User: The target is a gamma carbonic anhydrase family protein.

Target sequence: MVQRGDSRDVHYIKIGNKVNIQDGAVIHATYKKFPINIGNNVSIGHNAIVHGCTVHDNVLIGMGAIVMDDCVVESNTIIAAGAVVTQGTRVETGTIYAGIPARKVKDISQELISGEIERIANNYIKYSGWYKEKD

Starting minibinder: QLSREEILEEFYVEARLLFADEDGDATREDLLEFLDSPEYRSFEAWLRRNLGEEGEAAIAEFEAEARR

Co-folded model of the target and the binder:
């Protein structure tokens, strides 16, 4: 239920192009304090929570991950599944952040990130080499 | 709602992203390294807390497969 006169004060959610928001994900601005800005080519995984933060271009937010208020997720990054990016965190470009609280665990290339985002957008995953010997 | 298969797929994706060579698929060694990681532990906790029996079933299946 929307309160009267409040849309101009609270509801700044800006989302760019090629943004894939999977089932159960929640994108929410914090009233009067923390708008949502999401750039281009962003994948937001199942049941992820993106709250009151800025997410730049070419970002994968993993299944069940939480990005809290006042965070800045720089371009070309991955937030690993189940990670919690605590309030005010800046996620460094070209990296994976993982865990609770989320911390940098690996440097990654833009090509890997773009490939994963595109794979997810096609709504299909092909990982058969390990748990299938043949076929 | 997330299926067991979707959760399993995410385990393999996470193992690959975190531990495999950038251009390669995850190997059994990568899965075992993931199982020992704090990253797995936080995702495992989230699954148990949020998805109940489906999460627990997927965890059991992944752990059994990785150790086979």

Advisor: All structures and binding effects here are computed, not measured.

User: Binder Glu9 rests against target Ile125, while Asp25 has no steady contact. Briefly, how do Glu9Asp and Asp25Ser change predicted binding?

Advisor: They erode it. Asp9 forms a salt bridge with target Arg119, but binder Trp46 loses its hydrogen bond to target Gly64. Neither mutation can be blamed alone.

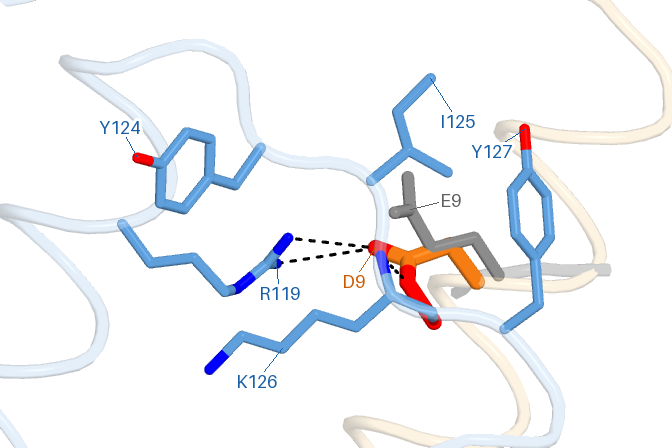
Glu9Asp near target Arg119 and Ile125, with the old side chain gray, the new orange and target residues blue. In every panel, a dashed line is a polar contact in that particular model; the text goes by what most predictions agree on, which may be fewer bonds.

User: Binder Trp46 contacts target Asn47, Met63 and Gly64. Does Trp46Phe, with Asp25Asn in the loop, reduce predicted binding?

Advisor: Yes, it reduces it. No reliable pose emerges, so contacts cannot explain why.

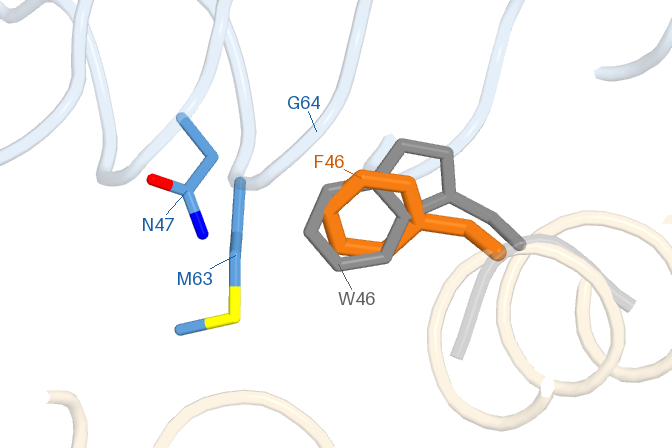
Trp46Phe beside target Asn47, Met63 and Gly64.

User: Binder Glu14 touches target Ala80 and hydrogen-bonds to Ala81's backbone; binder Ser42 meets target Ile100. Do Glu14Gln and Ser42Ala tighten or loosen the modelled complex?

Advisor: They tighten it greatly, and this variant becomes the baseline. Gln14 keeps those contacts, while Ala42 adds target Gly99. Removing a charge and a hydroxyl may make these nonpolar patches easier to bury, though neither change is isolated.

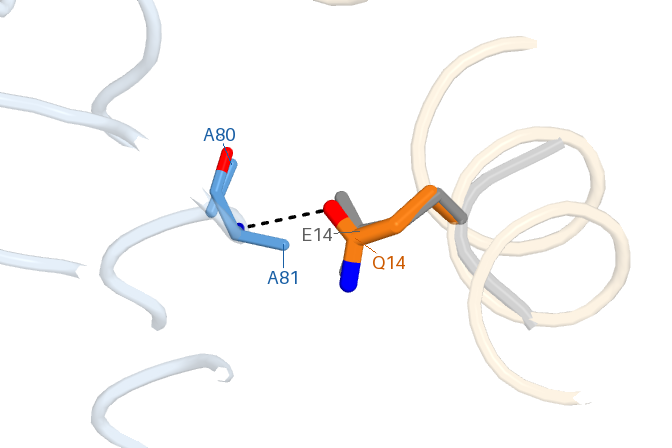
Glu14Gln beside target Ala80 and Ala81.

User: Binder Tyr12 touches target Trp130 and Tyr131, Glu22 hydrogen-bonds to target Ser109, and Pro38 lacks steady contacts. Does the Tyr12Phe, Glu22Leu, Pro38Glu variant outperform the baseline?

Advisor: No, it is predicted to underperform badly, with no dependable pose. Leucine cannot make glutamate's side-chain hydrogen bonds, which may contribute.

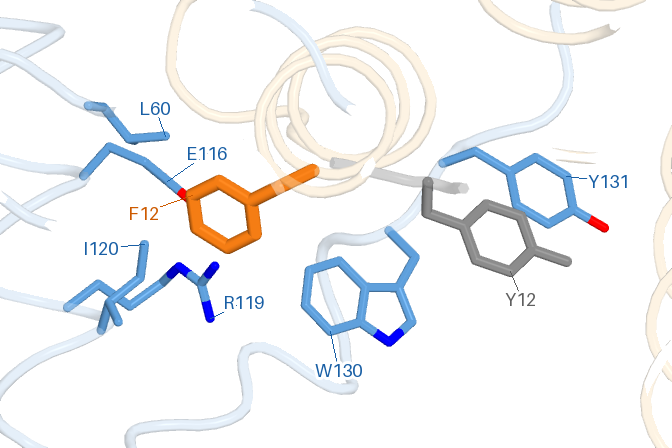
Tyr12Phe, overlaid on the earlier pose, near target Trp130 and Tyr131.

User: Binder Phe19 grazes target Lys106, and Glu39 lies against target Ala98. Are Phe19Asn and Glu39Leu likely to reinforce the interaction?

Advisor: No, they are expected to undermine it severely. Leu39 adds target Ala80 and Val105, but binder Leu18 leaves target Ile96 and Val13 leaves target Trp130. Disturbed packing along the first helix may outweigh the gain.

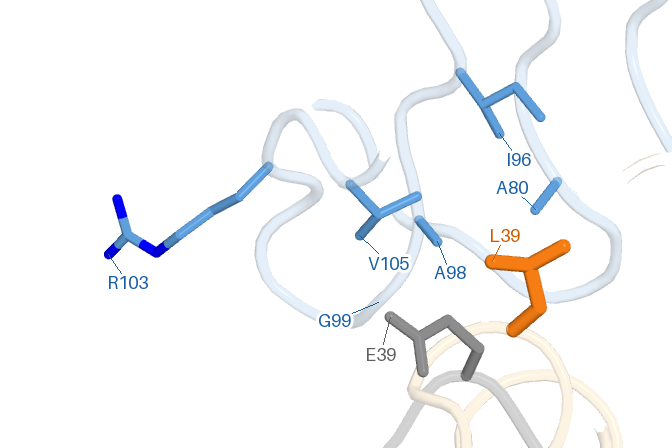
Glu39Leu near target Ala80, Ala98 and Val105.

User: Binder Leu17 touches target Ile78, Phe19 skims target Lys106, and Ala42 meets target Gly99 and Ile100. How do Leu17Tyr, Phe19Trp and Ala42Trp change binding?

Advisor: They sharply erode predicted binding. The binder's placement is uncertain, but three larger side chains could crowd the interface.

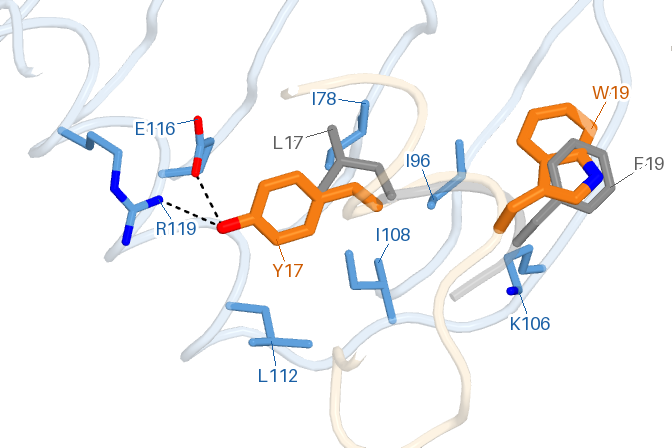
Leu17Tyr and Phe19Trp near target Ile78 and Lys106.

User: Binder Glu5 has no steady partner, while Glu9 now pairs with target Arg119 and touches target Ile125. Do Glu5Arg and Glu9Ala reduce binding?

Advisor: No, predicted binding holds, and the baseline stays. Ala9 meets target Trp130, and binder Glu10 and Trp46 gain hydrogen bonds to the target backbone, perhaps offsetting the lost salt bridge.

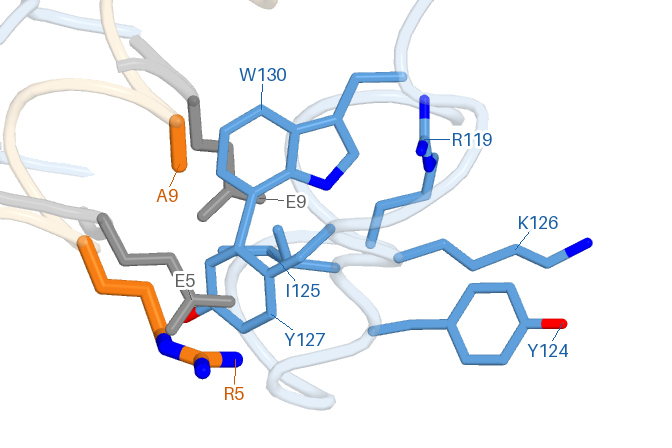
Glu9Ala and Glu5Arg with target Arg119, Ile125 and Trp130.

User: Binder Glu9 pairs with target Arg119, Glu10 touches target Met63 and Ala81, and binder Arg28 bonds with target Tyr131 and Glu133. Do Glu9Asp, Glu10Phe and Arg28Asp tighten or loosen the modelled complex?

Advisor: They loosen it greatly, leaving no trustworthy pose. Reversing Arg28's charge may repel target Glu133, though the other mutations could matter too.

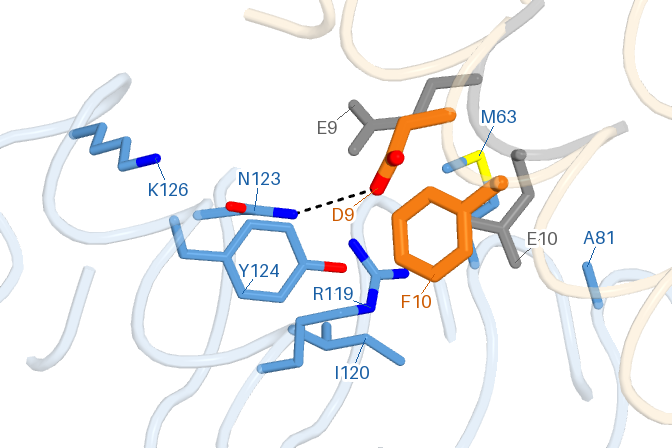
Glu9Asp and Glu10Phe near target Met63, Ala81 and Arg119.

User: Binder Leu31 touches target Tyr131, Ala42 target Ile100, and Trp46 target Asn47, Met63 and Gly64. Does the Leu31Ile, Ala42His, Trp46Tyr variant outperform the baseline?

Advisor: No, predicted binding is far weaker. Ile31 switches to target Trp130, His42 keeps alanine's contacts, and Tyr46 hydrogen-bonds to target Asn47 but leaves Met63. Losing that nonpolar contact may contribute.

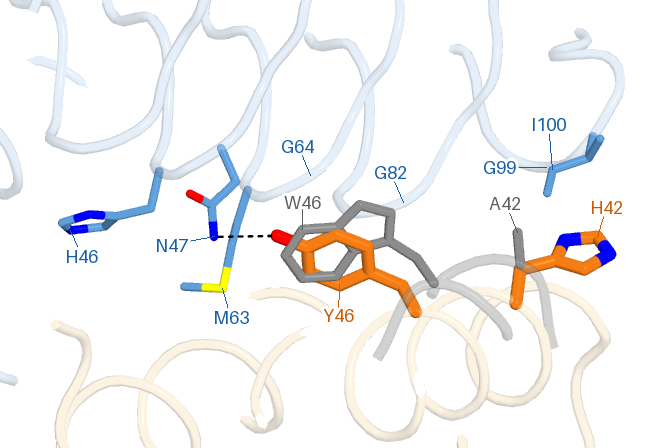
Trp46Tyr and Ala42His near target Asn47, Met63 and Ile100.

User: Binder Leu2 contacts target His46 and Met63; binder Glu9 and Glu22 bond with target Arg119 and Ser109, respectively. Are Leu2Tyr, Glu9Phe and Glu22Gln likely to reinforce the interaction?

Advisor: No, they are predicted to undermine it heavily. Without a reliable pose, the cause is unclear.

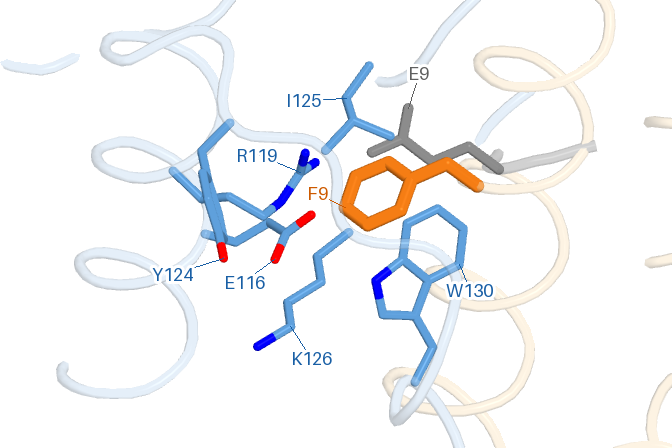
Glu9Phe near target Arg119 and Ile125.

User: Binder Gln14 sits against target Ala80 and Ala81, binder Glu29 lacks steady contacts, and Leu31 touches target Tyr131. How do Gln14Arg, Glu29Asp and Leu31Tyr change binding?

Advisor: They greatly erode computed binding, and the pose is unresolved. A long, charged arginine plausibly fits the alanine patch poorly, though it is not tested alone.

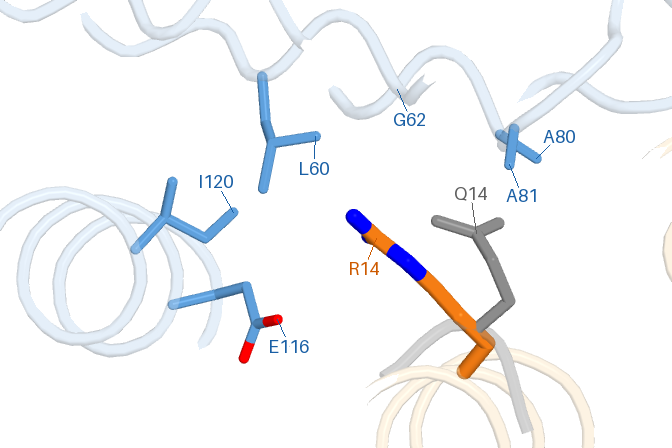
Gln14Arg beside target Ala80 and Ala81.

User: Binder Gln14 hydrogen-bonds to target Ala81, and Arg16 forms a salt bridge with target Glu116. Do Gln14Glu and Arg16Lys reduce binding?

Advisor: Yes, predicted binding falls steeply. Glu14 retains glutamine's contacts, while Lys16 trades the bridge for contact with target Tyr127. Burying a charge at position 14 may be costly, consistent with the earlier gain involving glutamine.

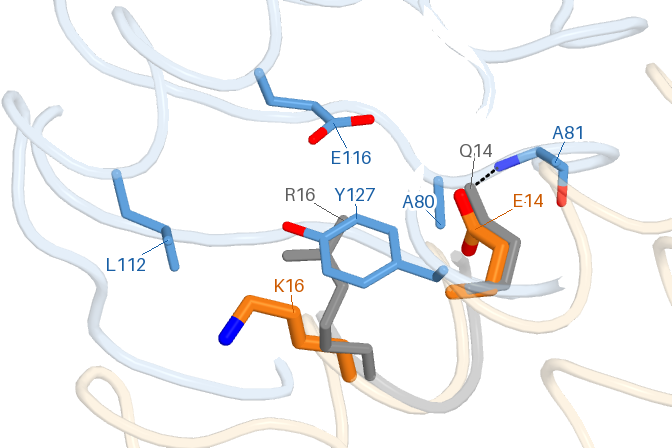
Gln14Glu and Arg16Lys near target Ala81, Glu116 and Tyr127.

User: Binder Glu5 lacks a steady partner, and Glu39 touches target Ala98. Do Glu5Phe and Glu39Arg tighten or loosen the modelled complex?

Advisor: They loosen it markedly. The binder cannot be placed with confidence, so contacts offer no explanation.

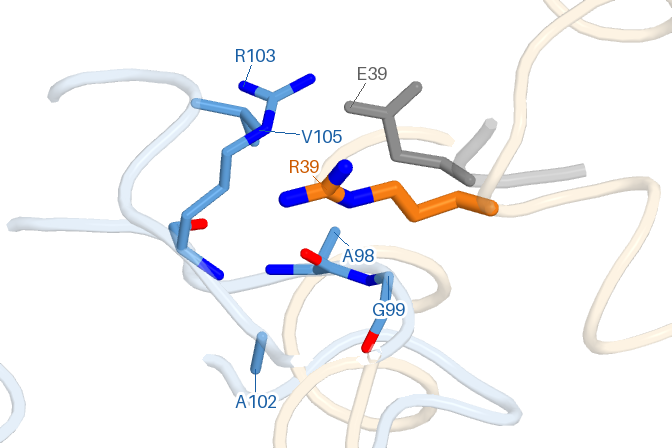
Glu39Arg, overlaid on the earlier pose, near target Ala98 and Arg103.

User: Binder Arg16 pairs with target Glu116, and Leu31 leans on target Tyr131. Does the Arg16Leu, Leu31Lys variant outperform the baseline?

Advisor: No, it falls far short in the predictions and has no settled pose. Removing the salt bridge or charging a nonpolar contact could be responsible.

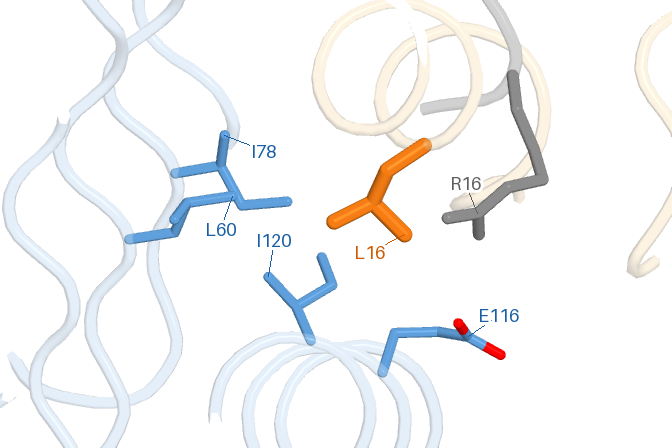
Arg16Leu near target Glu116 and Ile120.

User: Binder Asp25 now brushes target Gly129, while Trp46 covers target Asn47, Met63 and Gly64. Are Asp25Glu and Trp46Phe likely to reinforce the interaction?

Advisor: Yes, they are predicted to reinforce it, and both join the baseline. Phe46 keeps all three contacts, Glu25 has no steady partner, and the pose shifts so binder Glu10 hydrogen-bonds to target Tyr124. The smaller ring seems sufficient here. Its earlier loss alongside Asp25Asn suggests that the accompanying residues matter.

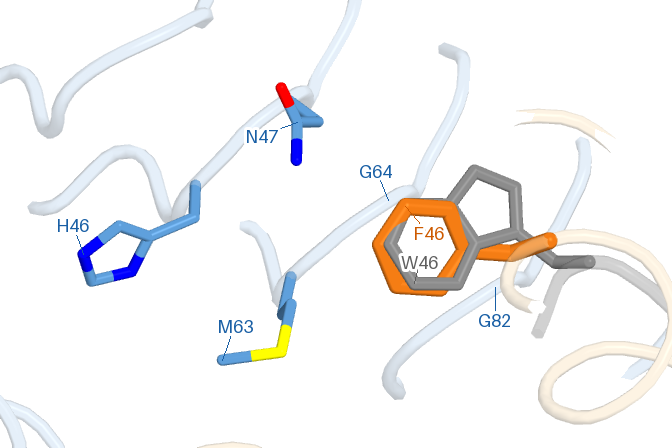
Trp46Phe with target Asn47, Met63 and Gly64.

User: Binder Gln1 grazes target Asp23, and Arg16 pairs with target Glu116 near the target's like-charged Arg119. How do Gln1His and Arg16Met change binding?

Advisor: They leave predicted binding about as is, so the baseline stays. His1 and Met16 make only glancing contacts, while a shifted pose restores binder Glu9's salt bridge to target Arg119. Arg16's bridge therefore appears replaceable, perhaps because removing arginine also relieves repulsion.

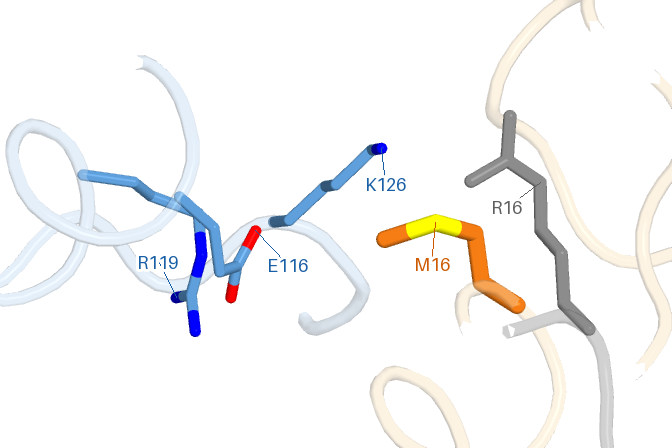
Arg16Met near target Glu116, Arg119 and Lys126.

User: Binder Tyr12 and Glu65 now lack steady contacts, while Glu39 touches target Ala98 and Val105. Do Tyr12Phe, Glu39Ala and Glu65Leu reduce binding?

Advisor: No, they increase predicted binding and are all kept. As the pose shifts, Phe12 settles against target Tyr127 and Tyr131, Ala39 only skims the target around Ala98, and Leu65 brushes target Tyr131. Lower polarity may suit these surfaces, but no single mutation earns the credit.

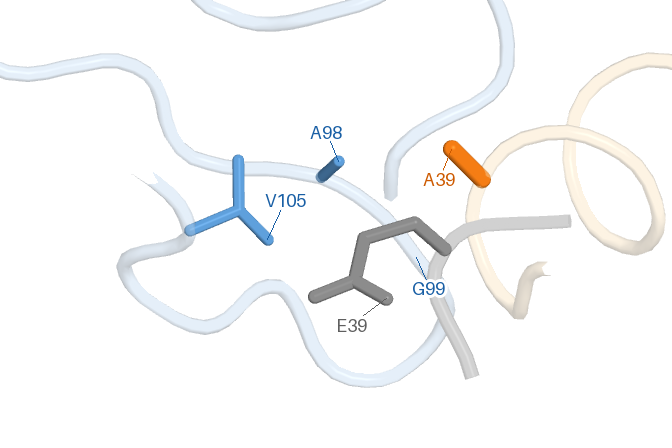
Glu39Ala near target Ala98, Gly99 and Val105.

User: Which design is best overall, and what does this target want from a binder?

Advisor: The best is that latest variant: QLSREEILEEFFVQARLLFADEDGEATREDLLEFLDSPAYRAFEAFLRRNLGEEGEAAIAEFEALARR

It carries Tyr12Phe, Glu14Gln, Asp25Glu, Glu39Ala, Ser42Ala, Trp46Phe and Glu65Leu. Its interface is confidently modelled, and its predicted binding far exceeds the starting design's.

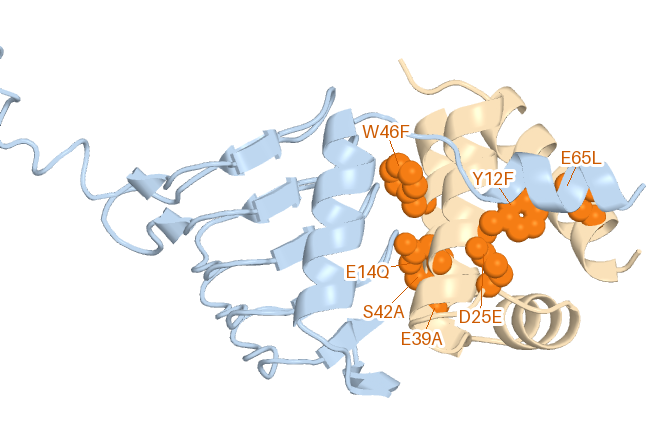
The final complex, with the target pale blue, the binder pale orange and mutated side chains as orange spheres.

On the binder's first helix, the predictions favor neutral, hydrogen-bonding Gln14 against target Ala80 and Ala81, aromatic Phe12 against target Tyr127 and Tyr131, and nonpolar Leu17 and Leu18 on target Ile78 and Ile96. In the following loop, they favor keeping Glu22's hydrogen bonds to target Ser109. Binder positions 9 and 16 contact the target but can tolerate losing their charge.

On the third helix, they favor small alanines at 39 and 42, facing target Ala98 through Ile100, and phenylalanine at 46 against target Met63 and Gly64.

They disfavor variants with charge at binder position 14, bulky replacements at 17, 39 or 42, or substitutions at Leu31. Because every variant combines mutations, these preferences remain inferences.